The starting design was an antibody Fv modelled against the antitoxin HicB from Cytophagales, possibly a single domain of that protein.

Target sequence: MQQATYRVLLRREPEGLYTAMVPSIPGCVTWGETIEEAIAMAREAAEGCLEVYAEKGISIMDDSETFEYSIYLPSTHLTNQAA

Starting design: VH: DVQLQESGPSLVKPSQTLSLTCSVTGDSITSTRWSWIRKFPGNRLEYMGFVNHDGNPYYNPSLKSRISITRDTSKNQYYLDLNSVTTEDTATYYCANRNLDYWGQGTLVTVSA VL: DIVLTQSPATLSVTPGNSVSLSCRASQSVLFNLHWYQQKSHESPRLLIKYVATRESGIPSRFSGSGSGTDFTLSINSVETEDFGMYFCQQDRTPLYTFGGGTKLEIK

Predicted starting complex, target first:
Amino acid sequence: MQQATYRVLLRREPEGLYTAMVPSIPGCVTWGETIEEAIAMAREAAEGCLEVYAEKGISIMDDSETFEYSIYLPSTHLTNQAA
Amino acid sequence: DVQLQESGPSLVKPSQTLSLTCSVTGDSITSTRWSWIRKFPGNRLEYMGFVNHDGNPYYNPSLKSRISITRDTSKNQYYLDLNSVTTEDTATYYCANRNLDYWGQGTLVTVSA
Amino acid sequence: DIVLTQSPATLSVTPGNSVSLSCRASQSVLFNLHWYQQKSHESPRLLIKYVATRESGIPSRFSGSGSGTDFTLSINSVETEDFGMYFCQQDRTPLYTFGGGTKLEIK
């Protein structure tokens, strides 16, 4: 059985929750109170999102060909203290 | 299988505190968060809040001044206290797990003088 | 609060016919929309999670579609045991909210 791979990005929010998003599945975003919960919620959400896209005939590419890279930018544009 | 069961009085007088217990079997109440929901006459459902895996609560802002959700891990139970009730708090009260896929049977609480 | 508006409030159908129930959200809930059935004197029963995923044990005549703010629950070839209340629910935020419900009744 072949498996598709999807990356999950997690962000710890100031209020203590974790936002989970699946970048290769548009709109696949959920949350959890722990990292483990957020990943579990992301898996469930991804399965649902993929079913909806399949019903609409929209092709979703998995992350098997995804490359990750971090870039550095001046922090003056990204800080909450920019106010 | 996870099972939840509500218990508590079915009749509460106005201005008193409504107190309910949810007994959980088949899962630990420290494994996830656990919810209280109520259904008013007329079929309106209202999410009341949860207690999380660490015992910290979240409350519906409309109830925040009157509600308390707590737990006892040794009994595998969690609780709802709703203070200063009025007849508008008459409803069927449910406990449920995180995903709301397991619900208790519900308990009707009538608030009446 | 995210308000979920269900329509119609009551839907009368002859068994064997198909129906669609609408749920609209006051702001996008993305795919964080779930459907419940509640029959008289019973607790709510999860039917469909994340818009389209049927819960285990739910008959294939139930299906869900939509995204964002517009969602539909479809019941193909309604059976007599399907009559009751149907609610949508969102968990995009920690304050879960429910729709006002659609009553499915025999015509």

Numbering is sequential along each chain, and binder residues are marked VH or VL. All structures and binding changes here were computed, not measured.

VH faced an acidic patch, where VH R33 and R98 formed salt bridges with target E37 and VH N52 hydrogen-bonded to target E33. VL CDR1 and CDR3 hydrogen-bonded to the backbone of target strand residues V29 and W31, while VL CDR2 lay along the target helix carrying E44, A45, E51 and V52. This design was the first template, the best so far against which a step was judged.

## Step 1: VL 50 and 96

With Y to E at VL position 50 and Y to N at VL position 96, predicted binding was worse than the template's. VL Y50 had rested on target E44 and A45, and VL Y96 had grazed target W31. The variant could not be placed reliably. A carboxylate beside E44 may have been repelled, but the two effects could not be separated.

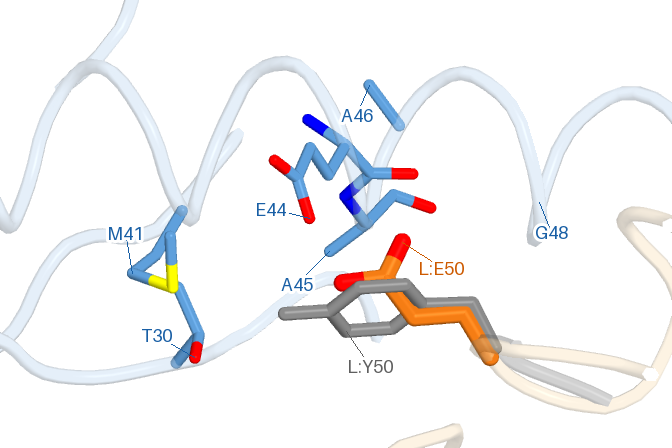
VL Y to E at position 50, overlaid on the earlier pose near target E44 and A45, with the old side chain gray, the new one orange and target residues blue. These views use one predicted model apiece and draw its polar contacts as dashes; the discussion ignores those that don't recur across predictions.

## Step 2: VH 98 and VL 50

Combining R to Y at VH position 98 with Y to M at VL position 50 was classed as reducing predicted affinity. No dependable pose emerged. Tyrosine could not reproduce the VH R98 salt bridge to target E37, and methionine offered target E44 and A45 no ring. Either loss might have mattered.

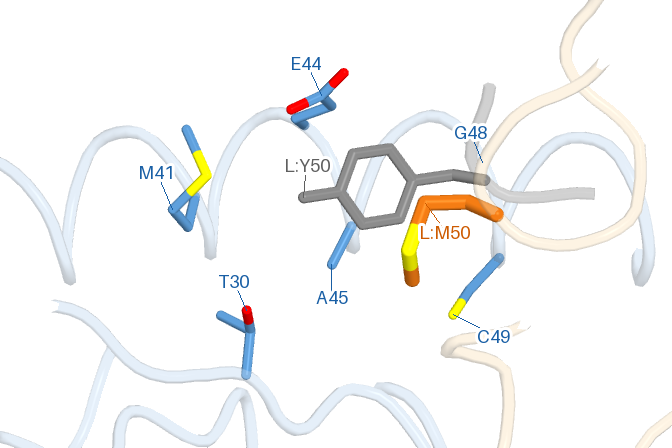
VL Y to M at position 50, near target M41, E44 and A45.

## Step 3: VL 31

Given F to S at VL position 31, the Fv was expected to bind worse. VL F31 had nestled against target G27, C49, V52 and Y53, and the serine variant's placement was uncertain. Serine was probably too small and polar to cover this largely hydrophobic patch.

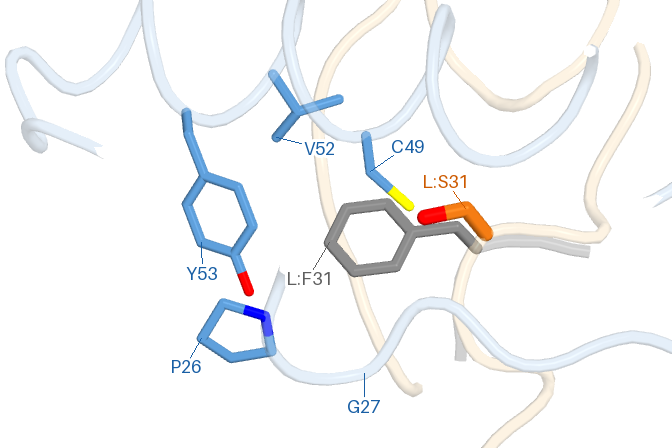
VL F to S at position 31, overlaid on the earlier pose near target G27, C49, V52 and Y53.

## Step 4: VL 50

Changing Y to F at VL position 50 improved predicted affinity, giving a new template. The ring still lay on target E44 and A45, and VL T53 gained a hydrogen bond to the backbone of target G48. Burying a hydroxyl without a partner is costly, so removing it may have let the loop sit more comfortably on the helix.

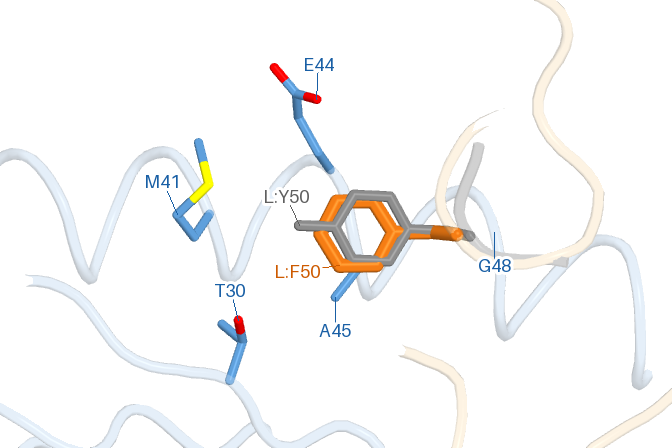
VL Y to F at position 50, near target E44, A45 and G48.

## Step 5: VH 52

Modelled binding after N to L at VH position 52 was far worse than the template's. VH N52 had lain against target E33, and with leucine the model found no convincing arrangement. A nonpolar side chain probably made a poor neighbour for that carboxylate.

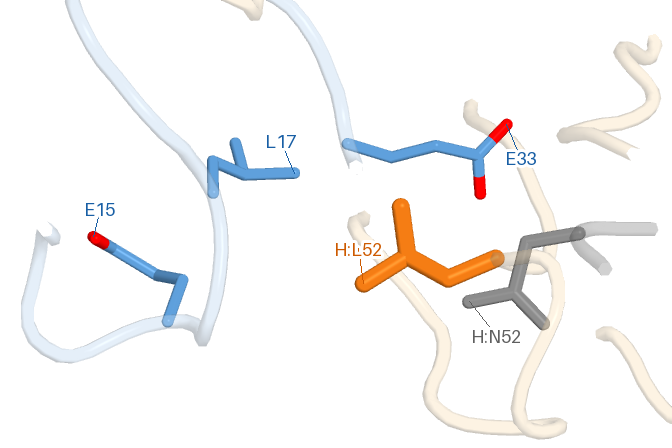
VH N to L at position 52, near target E15, L17 and E33.

## Step 6: VL 30 and 92

The pairing of L to N at VL position 30 and R to M at VL position 92 enhanced computed affinity, and both were carried forward. VL L30 had packed against target V29, whereas the asparagine only brushed G27 and V29. VL R92 had been in slight contact with target V29 and W31, and the methionine just reached W31. These contacts did not explain the gain, and neither mutation could be credited alone.

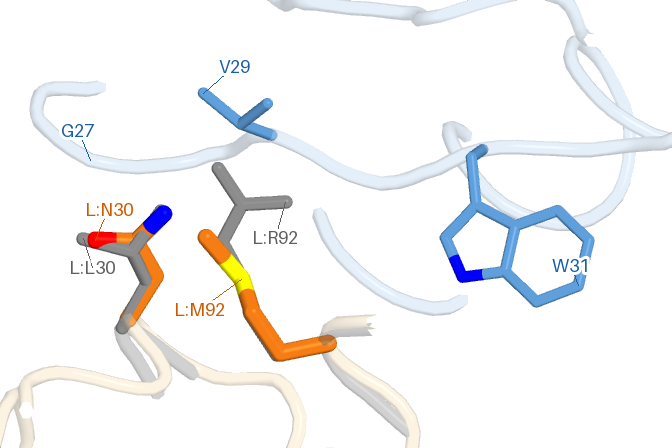
VL L to N at position 30 and R to M at position 92, near target G27, V29 and W31.

## Step 7: VH 33 and VL 52

With R to H at VH position 33 and A to Y at VL position 52, the Fv was predicted to bind far worse. The histidine kept contact with target W31 and hydrogen-bonded to E33, but lacked the arginine's salt bridge to E37. The tyrosine hydrogen-bonded to target E51, which alanine had only skimmed.

Elsewhere, VH T32 and R98 gained hydrogen bonds, while VL V51, T53 and P94 lost contacts with target V52, G48 and W31, respectively. The bulky tyrosine may have displaced VL, though its effect was not isolated. New hydrogen bonds did not guarantee a better design.

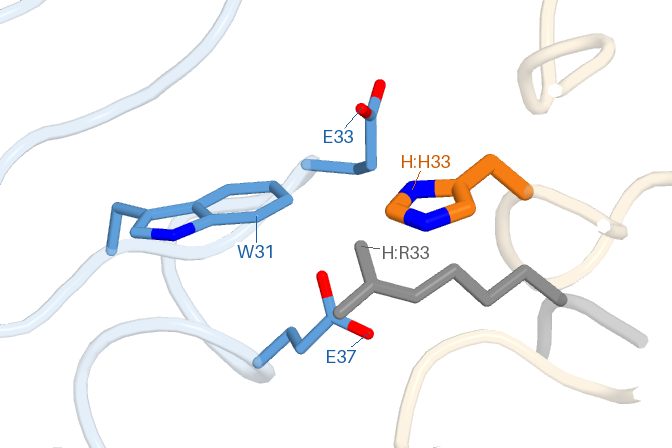
VH R to H at position 33, near target W31, E33 and E37.

## Step 8: VH 98

Substituting R to F at VH position 98 weakened predicted affinity. The ring still touched target E37, but the salt bridge and the packing against target M41 were gone. Arginine probably suited this spot because it combines a positive tip with a long stem that can pack.

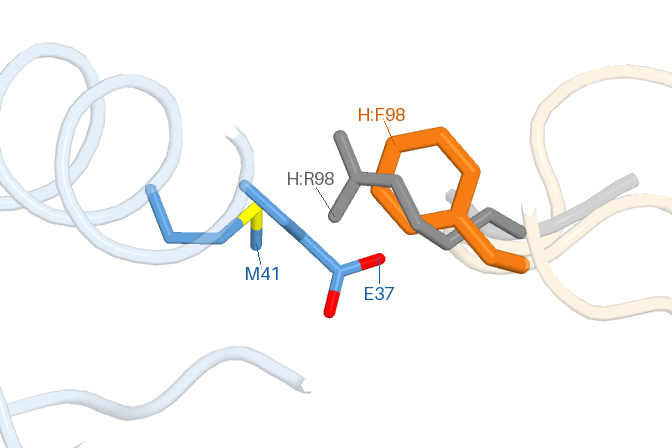
VH R to F at position 98, near target E37 and M41.

## Step 9: VH 33 and VL 52

After R to K at VH position 33 and A to L at VL position 52, computed binding fell far below the template's. The complex had no trustworthy pose. Lysine kept the charge but lacked arginine's flat guanidinium group, which suits a tryptophan such as target W31. Alternatively, leucine may have crowded target G48, E51 and V52.

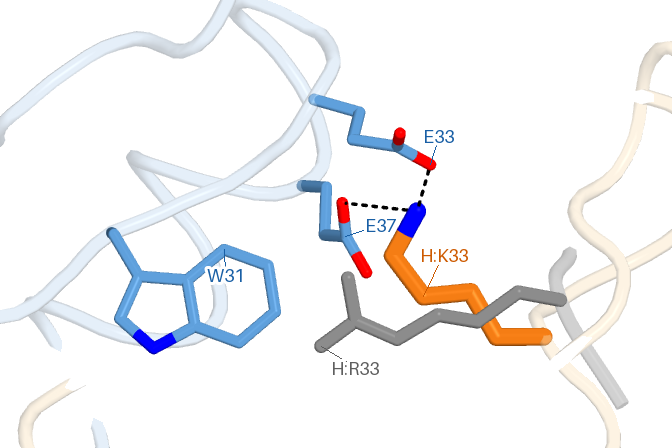
VH R to K at position 33, near target W31, E33 and E37.

## Step 10: VL 50

The mutation F to L at VL position 50 was classed as greatly reducing predicted affinity. The ring had covered target E44 and A45, and the leucine variant could not be positioned with confidence. Hydrophobicity alone was apparently insufficient here.

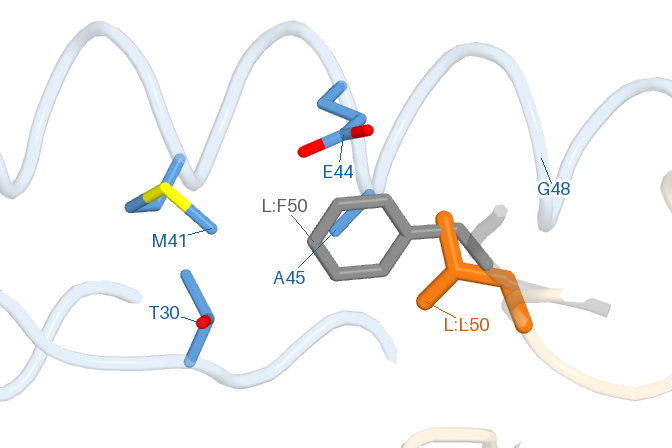
VL F to L at position 50, near target M41, E44 and A45.

## Step 11: VL 50

Given F to Y at VL position 50, the Fv was expected to bind worse. The restored tyrosine still sat on target E44 and A45, but neighbouring VL K49 lost a salt bridge to E44. As in step 4, the hydroxyl seemed to disturb nearby contacts.

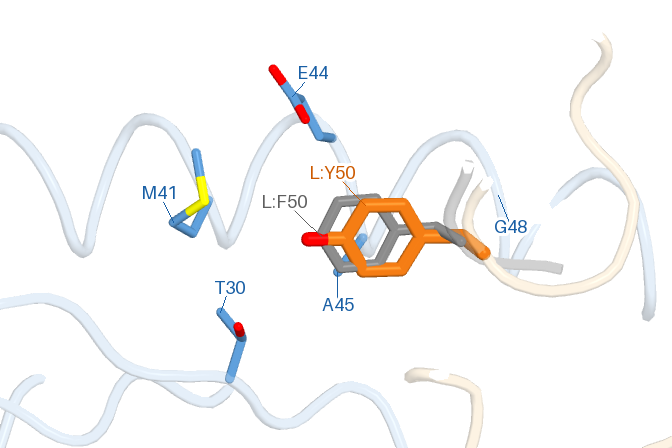
VL F to Y at position 50, near target E44, A45 and G48.

## Step 12: VH 99

Changing N to K at VH position 99 greatly improved predicted affinity, and this variant became the template. Asparagine had hardly reached target M41 and E44. Lysine lay along M41 and formed a salt bridge with E44, so both length and charge probably helped.

The surrounding contacts also shifted. VH T32 and H53 gained hydrogen bonds to target E37 and E33, respectively. VH R33 lost its salt bridge to E37, and VH F50 and N52 lost their packing and hydrogen bond, respectively, at E33.

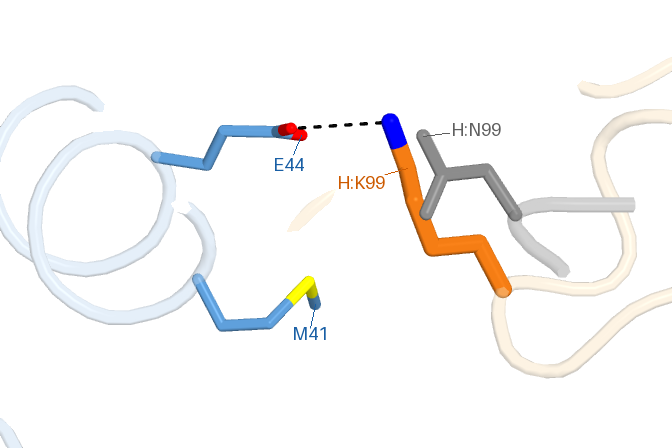
VH N to K at position 99, near target M41 and E44.

## Step 13: VH 52

Predicted binding after N to R at VH position 52 was on par with the template's, so the mutation was not kept. The asparagine now only grazed target E33, whereas arginine formed a salt bridge with it and hydrogen-bonded to the backbone of target E15. However, VH H53 lost its backbone hydrogen bond to E33. That loss, or the cost of ordering a flexible side chain, may have cancelled the gains.

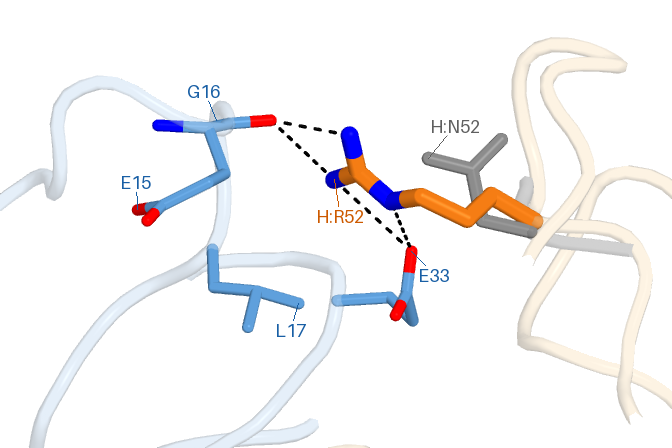
VH N to R at position 52, near target E15 and E33.

## Step 14: VL 50

The mutation F to Q at VL position 50 sharply reduced computed affinity. In this template the ring lay against target T30 and M41 as well as E44 and A45. Glutamine yielded no reliable pose, probably because a flexible polar chain could not replace that broad surface.

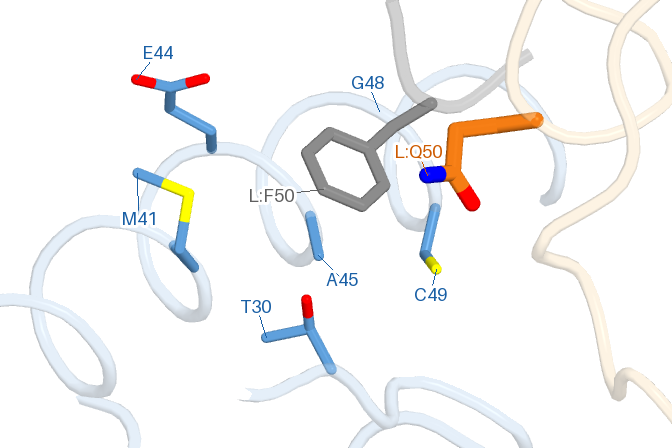
VL F to Q at position 50, near target T30, M41, E44 and A45.

## Step 15: VL 50

With F to L at VL position 50, now alongside VH K99, the Fv was predicted to bind far worse. Its placement was again unresolved. The lysine's contacts apparently could not compensate for losing the ring over target T30, M41, E44 and A45.

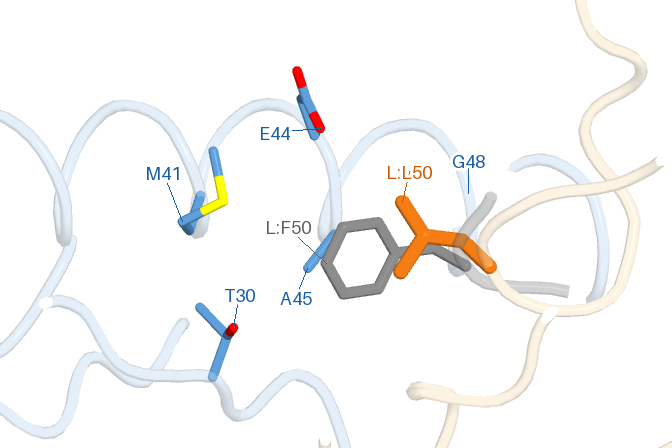
VL F to L at position 50, near target T30, M41, E44 and A45.

## Step 16: VH 99 and VL 50

Combining K to Y at VH position 99 with F to L at VL position 50 greatly weakened predicted affinity. No credible pose was found. Tyrosine could not form the salt bridge to target E44, but the leucine alone had already caused a large drop, so the tyrosine's own effect remained unknown.

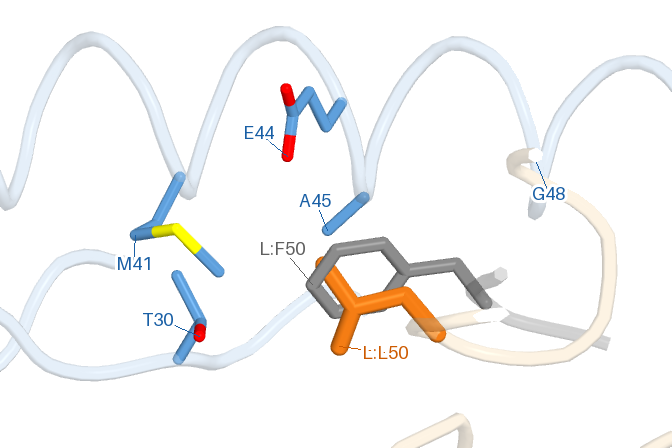
VL F to L at position 50, near target M41, E44, A45 and G48.

## What the predictions favor

The best design came from step 12. It carried VH K99 and VL N30, F50 and M92, had a confidently modelled interface, and was predicted to bind far better than the start.

Final design: VH: DVQLQESGPSLVKPSQTLSLTCSVTGDSITSTRWSWIRKFPGNRLEYMGFVNHDGNPYYNPSLKSRISITRDTSKNQYYLDLNSVTTEDTATYYCANRKLDYWGQGTLVTVSA VL: DIVLTQSPATLSVTPGNSVSLSCRASQSVNFNLHWYQQKSHESPRLLIKFVATRESGIPSRFSGSGSGTDFTLSINSVETEDFGMYFCQQDMTPLYTFGGGTKLEIK

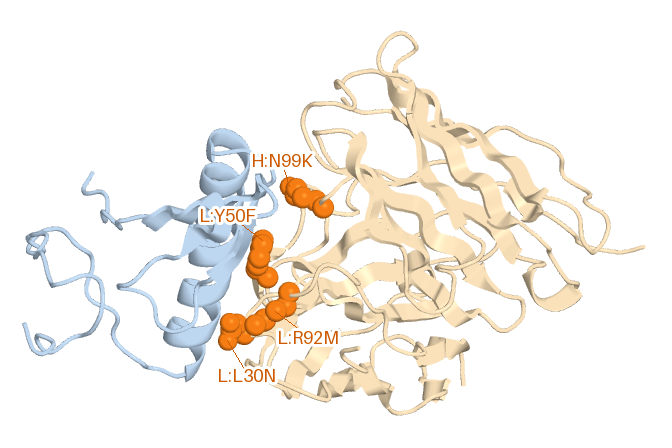
The whole final complex, with the target pale blue, the binder pale orange and side chains that differ from the start as orange spheres.

The predictions favor aromatic rings at two places: VL F31 against target G27, C49, V52 and Y53, and VL F50 against target T30, M41, E44 and A45. They also favor long, positive side chains facing the acidic surface, with VH K99 reaching target M41 and E44, and VH R98 lying against W31, E37 and M41. VH 52 tolerated polar residues, though an added salt bridge brought no predicted gain.

The changes to avoid, on these predictions, are serine at VL 31, a hydroxyl or a non-aromatic side chain at VL 50, leucine at VH 52 and phenylalanine at VH 98. Keeping VH R33 and a small VL A52 is the cautious choice, although those positions were only ever changed together.